The target is the anti-sigma-factor antagonist from Halorhodospira, or possibly one domain of it.

Target sequence: MTRAALENGVDGRWRVTGRLELDTVGALWPQGTALFTAEGGVCEIDLAGVERTDSAGVALLIDWTRQARAHGGRLCLCHVPQQLLAIVHASGAEGVLEIADEPA

Starting minibinder: LRKLKLVRPDPLELDDIEVYEVPVPIDDDERDYVVYFFFNKNGELRGVALWDKEEGKLVLDYSENATPEEKEEIKKILEELGAEVIEQ

Structure prediction before any mutation:
């Protein structure tokens, strides 16, 4: 069973890996809330390691984005997997999330 | 998370779903975007809805463990909140 993980990379980006799904997002929620509300700048999140996702994964990213903005920061998502992008488009979340246009 | 309590005129209590509403105040607001989390009485997450009310886009996913009764209540809650829930 691959659970989700949130790690800080050596390049200053945060990385999410594993399954970002309804049954796994709960463990990440408080970690991201604590990290992304403690800084007033731009935090980048690399999503290349996300193996599977669903609407709960998008919901987590939306809530993290909302909380970061409420504390004077913002989140930028990069290497967004196609599965996650499809949900973002289906739910209109592209107007909420800040997604970088980066080559894979 | 902000818990949303719904007051119903005639509550028939088969299963209680607790609803958490996360308004998304992008650019101050008023995008009319909201995320809902649906938990059962035991605190288990049973559903998530992503709703862009301005564009009329709604995505709803359920836990693999959600019962038919829990799914029906989640749909009723979304309909009471103004959603048109269509499932295939």
């Amino acid at each position: 069973m691959t659970r989700a993980a949130l790690e800080n990379g050596v390049d200053g980006r945060w990385r999410v890996t594993g399954r970002l799904e309804l049954d796994t997002v709960g463990a990440l929620w408080p970690q991201g809330t604590a990290l992304f509300t403690a800084e007033g700048g731009v935090c980048e999140i690399d999503l290349a390691g996300v193996e599977r996702t669903d609407s709960a994964g998008v919901a987590l990213l939306i809530d993290w984005t909302r909380q970061a903005r409420a504390h004077g920061g913002r989140l930028c998502l990069c290497h967004v997997p196609q599965q996650l992008l499809a949900i973002v488009h289906a739910s209109g979340a592209e107007g909420v999330l800040e997604i970088a246009d980066e080559p894979a | 998370l902000r818990k949303l309590k719904l007051v119903r005129p005639d509550p028939l209590e088969l299963d209680d779903i607790e609803v958490y509403e996360v308004p998304v105040p992008i650019d101050d607001d008023e995008r009319d975007y909201v995320v809902y989390f649906f938990f059962n009485k035991n605190g288990e997450l049973r559903g998530v809805a992503l709703w862009d009310k301005e564009e009329g886009k709604l995505v709803l996913d359920y836990s693999e463990n959600a019962t038919p009764e829990e799914k029906e209540e989640i749909k009723k809650i979304l309909e009471e909140l103004g959603a048109e829930v269509i499932e295939q």

All structures and binding outcomes described here are computed predictions, not measurements.

The first trial introduces I26K and F37I into the starting design, and predicted binding is essentially unchanged. In a binder loop, I26 lies against the target's R69 and V96, whereas lysine touches G95 instead. On the binder's second strand, F37 meets the target's W29 and A59, and isoleucine retains only W29. These losses appear tolerable, and the starting design remains the incumbent, the best so far, on which the next trial is built.

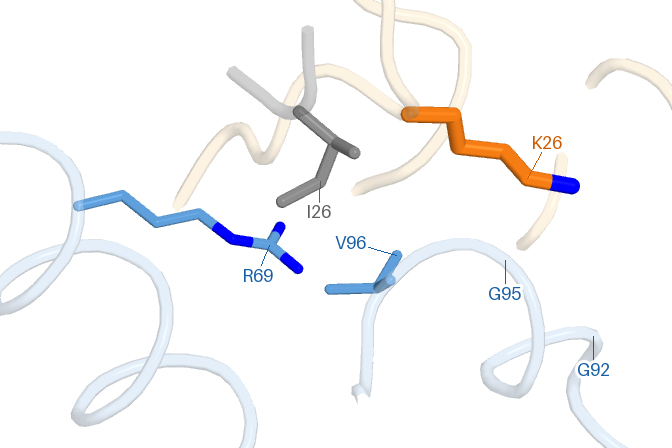
I26K near target R69, G92, G95 and V96, with the old side chain in gray, the new one in orange and the target's residues in blue. Throughout, dashed lines are the polar contacts of just the one model drawn; the text counts only contacts that most of the models share.

Trial 2, with I26W and L50I, is about level with the incumbent by the score and is not adopted. Tryptophan keeps the loop's contact with target V96 and trades R69 for G95. On the third strand, isoleucine touches the same target residues as L50 did: S55, V58, A59 and S91. That exchange conserves size and hydrophobicity, which plausibly suits this largely nonpolar patch. Elsewhere, the binder's V22, P23 and P25 gain contacts while its Y33 loses some.

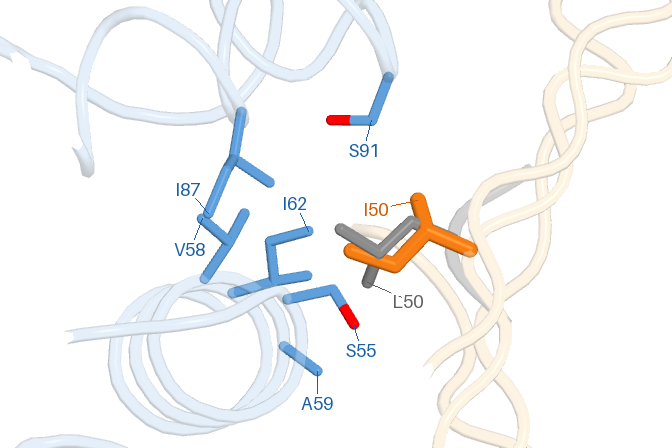
L50I among target S55, V58, A59, I62, I87 and S91.

Trial 3 combines P25R with D52T and yields a much poorer predicted binder. The binder's P25 rests against target R66, but arginine finds no lasting partner. Threonine at 52, like the aspartate before it, only grazes the target's S91 and G92. The loop is therefore the likelier source of trouble, since it loses a rigid proline and gains a positive charge near a target arginine, though neither mutation is tested alone.

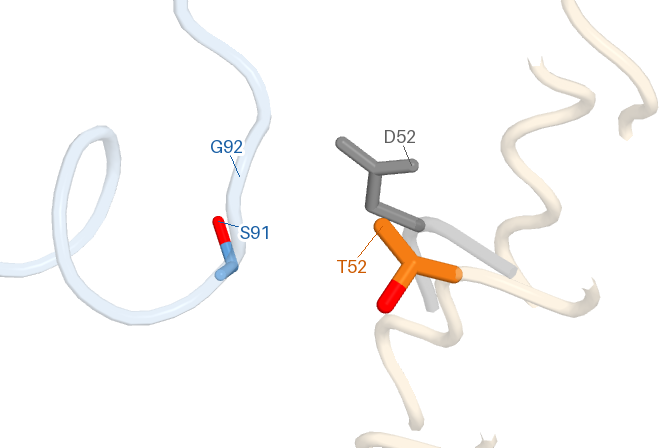
D52T beside target S91 and G92.

For F37N and D61L, in trial 4, the predicted effect is strongly negative. The variant cannot be placed reliably on the target, so its contacts are unknown. In the incumbent, F37 offers a nonpolar ring to the target's W29 and A59, a role for which a small polar amide is ill suited. D61, on the fourth strand, hydrogen-bonds to target S55, including its backbone, which a leucine side chain cannot do. This trial alone cannot say which loss matters.

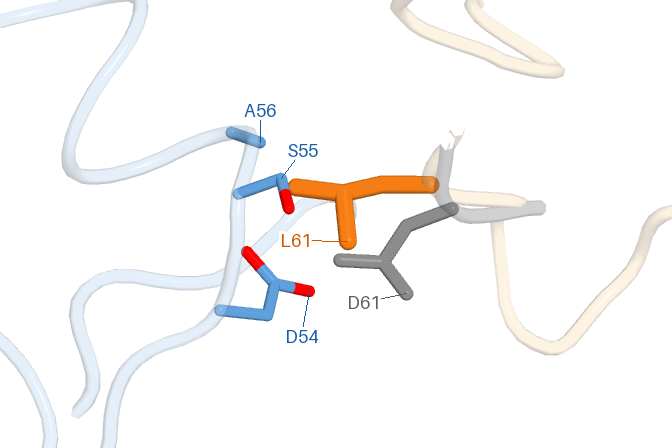
D61L near target D54, S55 and A56, with the variant laid onto the earlier design's pose.

With Y33L and K57I, the design of trial 5 is expected to be a weaker binder. Y33, on the second strand, lies among the target's I62, S91, G92, A93 and V96 and hydrogen-bonds to S91, while leucine reaches only A93. K57, on the fourth strand, bonds to the backbone of target H89 and leans on A90 and S91, while isoleucine merely brushes A90. Both mutations remove a long side chain with a polar tip, and a new bond from binder R31 to the backbone of target G92 apparently does not compensate.

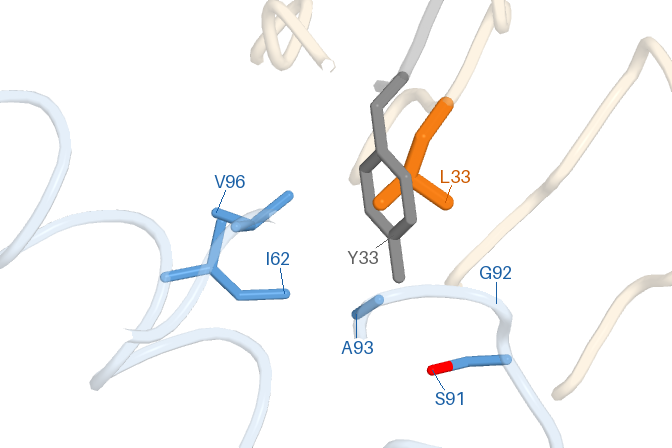
Y33L against target I62, S91, G92, A93 and V96.

Trial 6 makes I26D and V48M, and the result is far inferior by the score. Aspartate loses the hold that I26 had on the target's R69 and V96. On the third strand, methionine keeps the contacts of V48 with target L22, S55 and A56 and extends to A59. Since lysine and tryptophan were tolerated at 26, the cost may come from a short, acidic side chain there, or from excess bulk at 48.

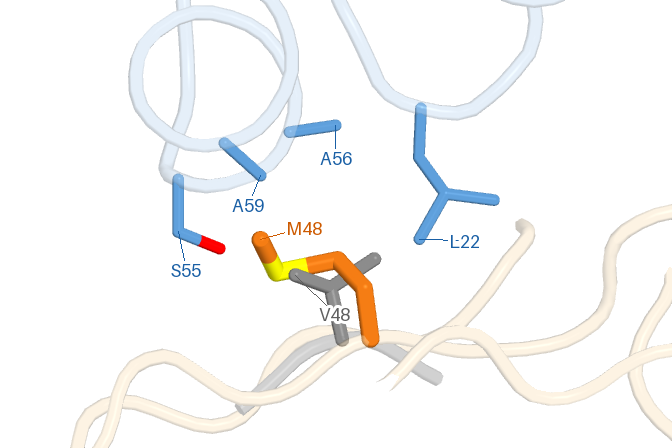
V48M next to target L22, S55, A56 and A59.

V48S and D52R follow in trial 7, giving what is expected to be a much weaker binder. Serine hydrogen-bonds to target S55 and the backbone of A56 but no longer touches L22. Arginine bonds to the backbone of target G92, while the binder's Y33 loses V96. New hydrogen bonds need not pay, because polar groups must shed water to form them, and here they may be a poor exchange for nonpolar contact.

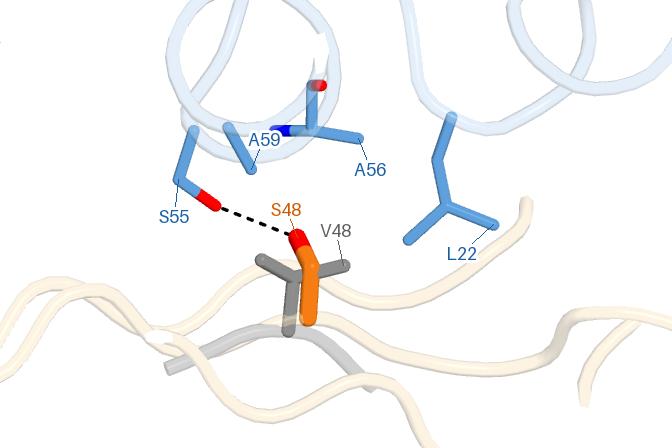
V48S next to target L22, S55, A56 and A59.

In trial 8, R31S and L50K have a large negative predicted effect, and no dependable binding pose emerges. In the incumbent, the loop residue R31 touches only target G95, whereas L50 sits against V58, A59 and the flanking serines S55 and S91. Burying a lysine's charge there would be costly, which makes L50K the more plausible cause, although it is not isolated.

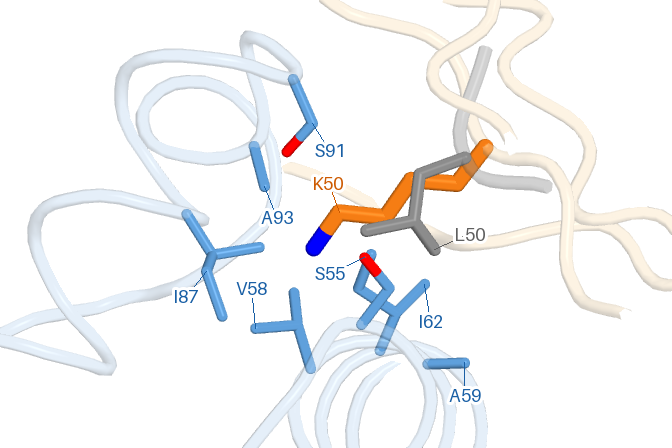
L50K among target S55, V58, A59, I62, I87, S91 and A93, with the variant laid onto the earlier design's pose.

Trial 9 pairs Y33P with V59L, and the predicted effect is roughly neutral. Proline gives up the tyrosine's network and scarcely reaches target S91. On the fourth strand, leucine loses the contacts V59 made with the target's A90 and S91. However, the pose shifts, so that binder F39 meets target W29 and binder K53 bonds to the backbone of H89 and A90. The new arrangement may offset the losses, so the tie is weak evidence that Y33 is dispensable. The starting design is still the incumbent.

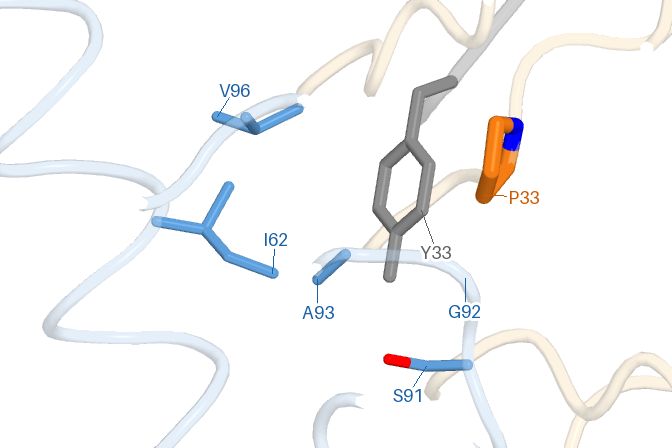
Y33P against target I62, S91, G92, A93 and V96.

Trial 10 brings F37W together with D61L and produces a better predicted binder. Tryptophan keeps the target's W29 and A59 and adds L60. Leucine gives up the aspartate's hydrogen bonds but spreads across target L22, D54, S55 and A56, and it removes a negative charge from the vicinity of D54. The binder's S63 also gains contact with L22, as V48 loses it. Because D61L appeared in trial 4 as well, the setback there probably reflects asparagine at 37. Both mutations are carried forward in the new incumbent.

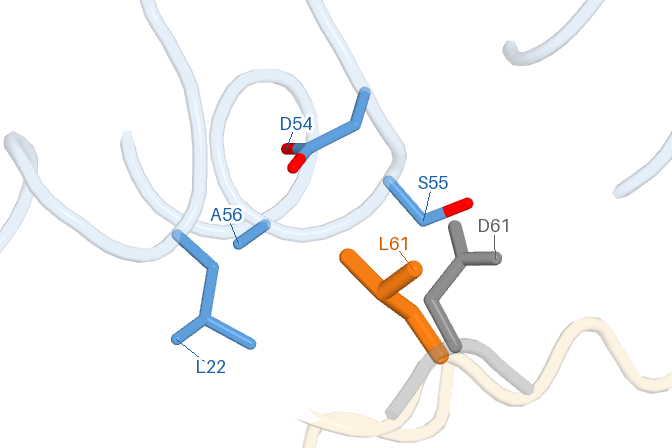
D61L against target L22, D54, S55 and A56.

The pair V48L and K57V, in trial 11, is far inferior to this incumbent by the score. Leucine reaches beyond target A56 to L22 and A59, but valine at 57 loses the bond to H89 and all steady contact. Nearby, binder V59 loses target A90, and Y33 loses G92 and V96. A larger residue at 48 again adds contacts without evident benefit, although the loss of the lysine could account for the result.

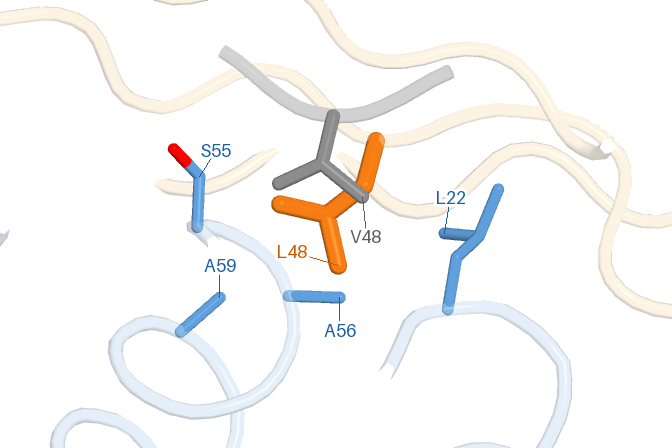
V48L next to target L22, S55, A56 and A59.

The predicted effect of D52G and L61A, in trial 12, is negative. Glycine makes a backbone-to-backbone hydrogen bond with target S91. Alanine still touches target D54, and its backbone bonds to S55, but it loses L22 and A56. The binder's S63 also leaves L22, and it and E64 bond to target D23. The outcome is consistent with leucine's nonpolar coverage being worth more than these polar contacts, though glycine may also loosen the third strand.

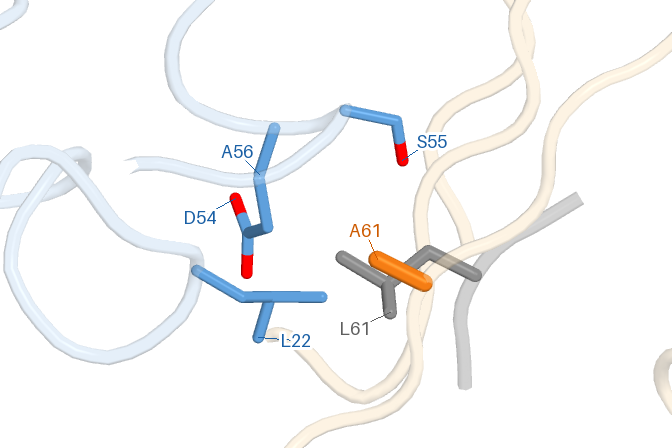
L61A against target L22, D54, S55 and A56.

Trial 13 tests D52N and Y62I, and the variant is expected to be a stronger binder. Where aspartate hardly met the target, asparagine lies against G92 and hydrogen-bonds to its backbone. An amide can donate to a backbone carbonyl as a carboxylate cannot, which may explain the gain. Yet Y62I could contribute indirectly, even though the binder's Y62 only skimmed target L22 and isoleucine makes no lasting contact. Binder V24 gains target R66, while binder E55 comes close to the like-charged target E94. This variant becomes the incumbent.

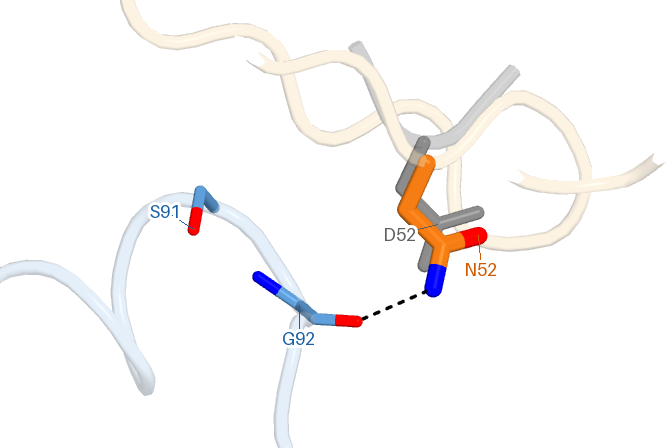
D52N beside target S91 and G92.

Trial 14, carrying Y33P and K57I, gives a far poorer predicted binder. Proline touches the target's G92 and A93 and makes a backbone bond to R66, but I62, V96 and the bonds to S91 are lost. Isoleucine again forfeits the bond to target H89, and binder N52 no longer rests against G92. Y33P was tolerated alongside K57 in a shifted pose, so the lysine's removal, or the two losses together, may be decisive.

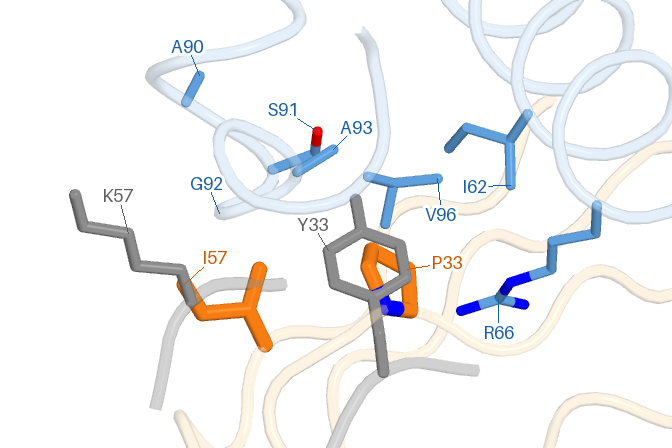
Y33P and K57I with target I62, R66, A90, S91, G92, A93 and V96.

L6F and W37F, in trial 15, leave predicted binding about where it was, and the incumbent stands. Loop position 6 makes no steady target contact with either residue. In this incumbent W37 touches target A59 and L60, while phenylalanine touches W29 and A59. Either ring seems adequate, which suggests that D61L supplied much of the gain in trial 10.

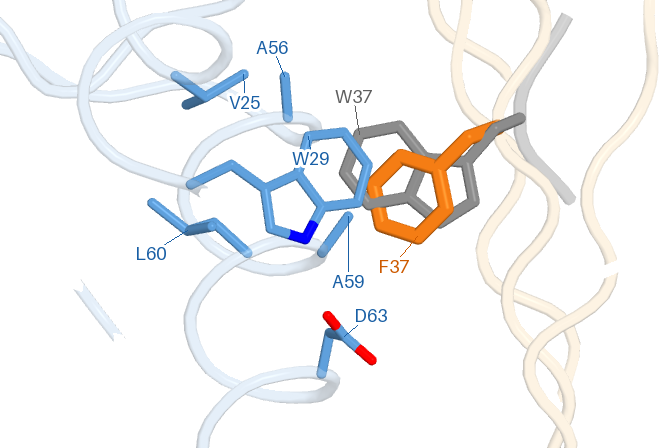
W37F among target V25, W29, A56, A59, L60 and D63.

Trial 16 combines Y33L with W37F and is inferior by the score. Phenylalanine again meets the target's W29 and A59. Leucine retains target I62, A93 and V96 but loses G92 and S91, hydrogen bonds included, and the binder's V35, L50 and L61 also shed contacts. As W37F was tolerated in the preceding trial, the likely cause is the loss of the tyrosine's reach and hydroxyl.

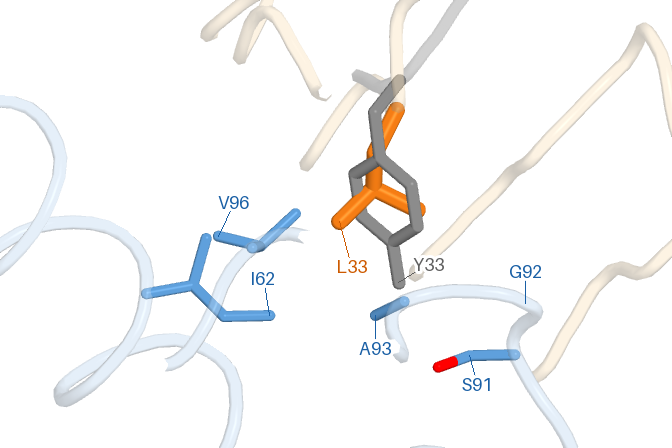
Y33L against target I62, S91, G92, A93 and V96.

The best design overall is that of trial 13, carrying F37W, D52N, D61L and Y62I. It is expected to be a much stronger binder than the starting design, and its interface is predicted with confidence.

Final sequence: LRKLKLVRPDPLELDDIEVYEVPVPIDDDERDYVVYWFFNKNGELRGVALWNKEEGKLVLLISENATPEEKEEIKKILEELGAEVIEQ

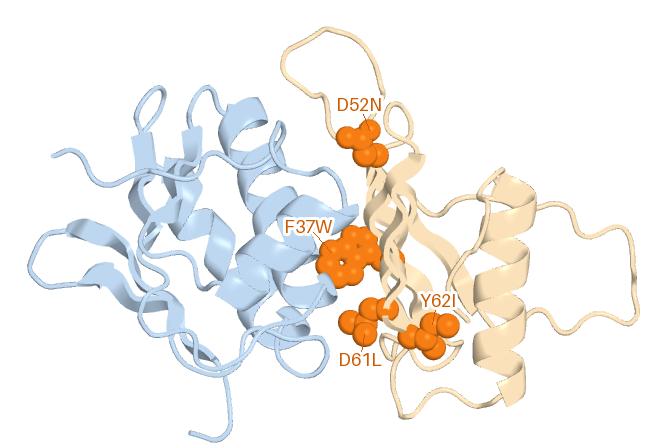
The whole final complex, with the target in pale blue, the binder in pale orange and the side chains that differ from the start as orange spheres.

The predictions favor a binder whose strands lay nonpolar side chains on the target's helical surface from S55 to I62. That means an aromatic ring at binder position 37, leucine or isoleucine at 50, a compact valine at 48, and leucine at 61 to cover target L22 and D54 through A56. Along the target's stretch from H89 to V96, they favor side chains that combine close contact with hydrogen bonding: tyrosine at 33 for S91, lysine at 57 for the H89 backbone, and asparagine at 52 for the G92 backbone. Binder V22, V24 and P25 hold the edge near target R66 and R69, while position 26 accepts varied large residues.

The predictions disfavor polar substitutions at 37, 48 and 50, extra bulk at 48, alanine at 61, leucine at 33, branched nonpolar residues at 57, and arginine at 25 or aspartate at 26. Because every mutation was tried with a partner, these preferences remain inferences, best supported where a pattern recurs across trials.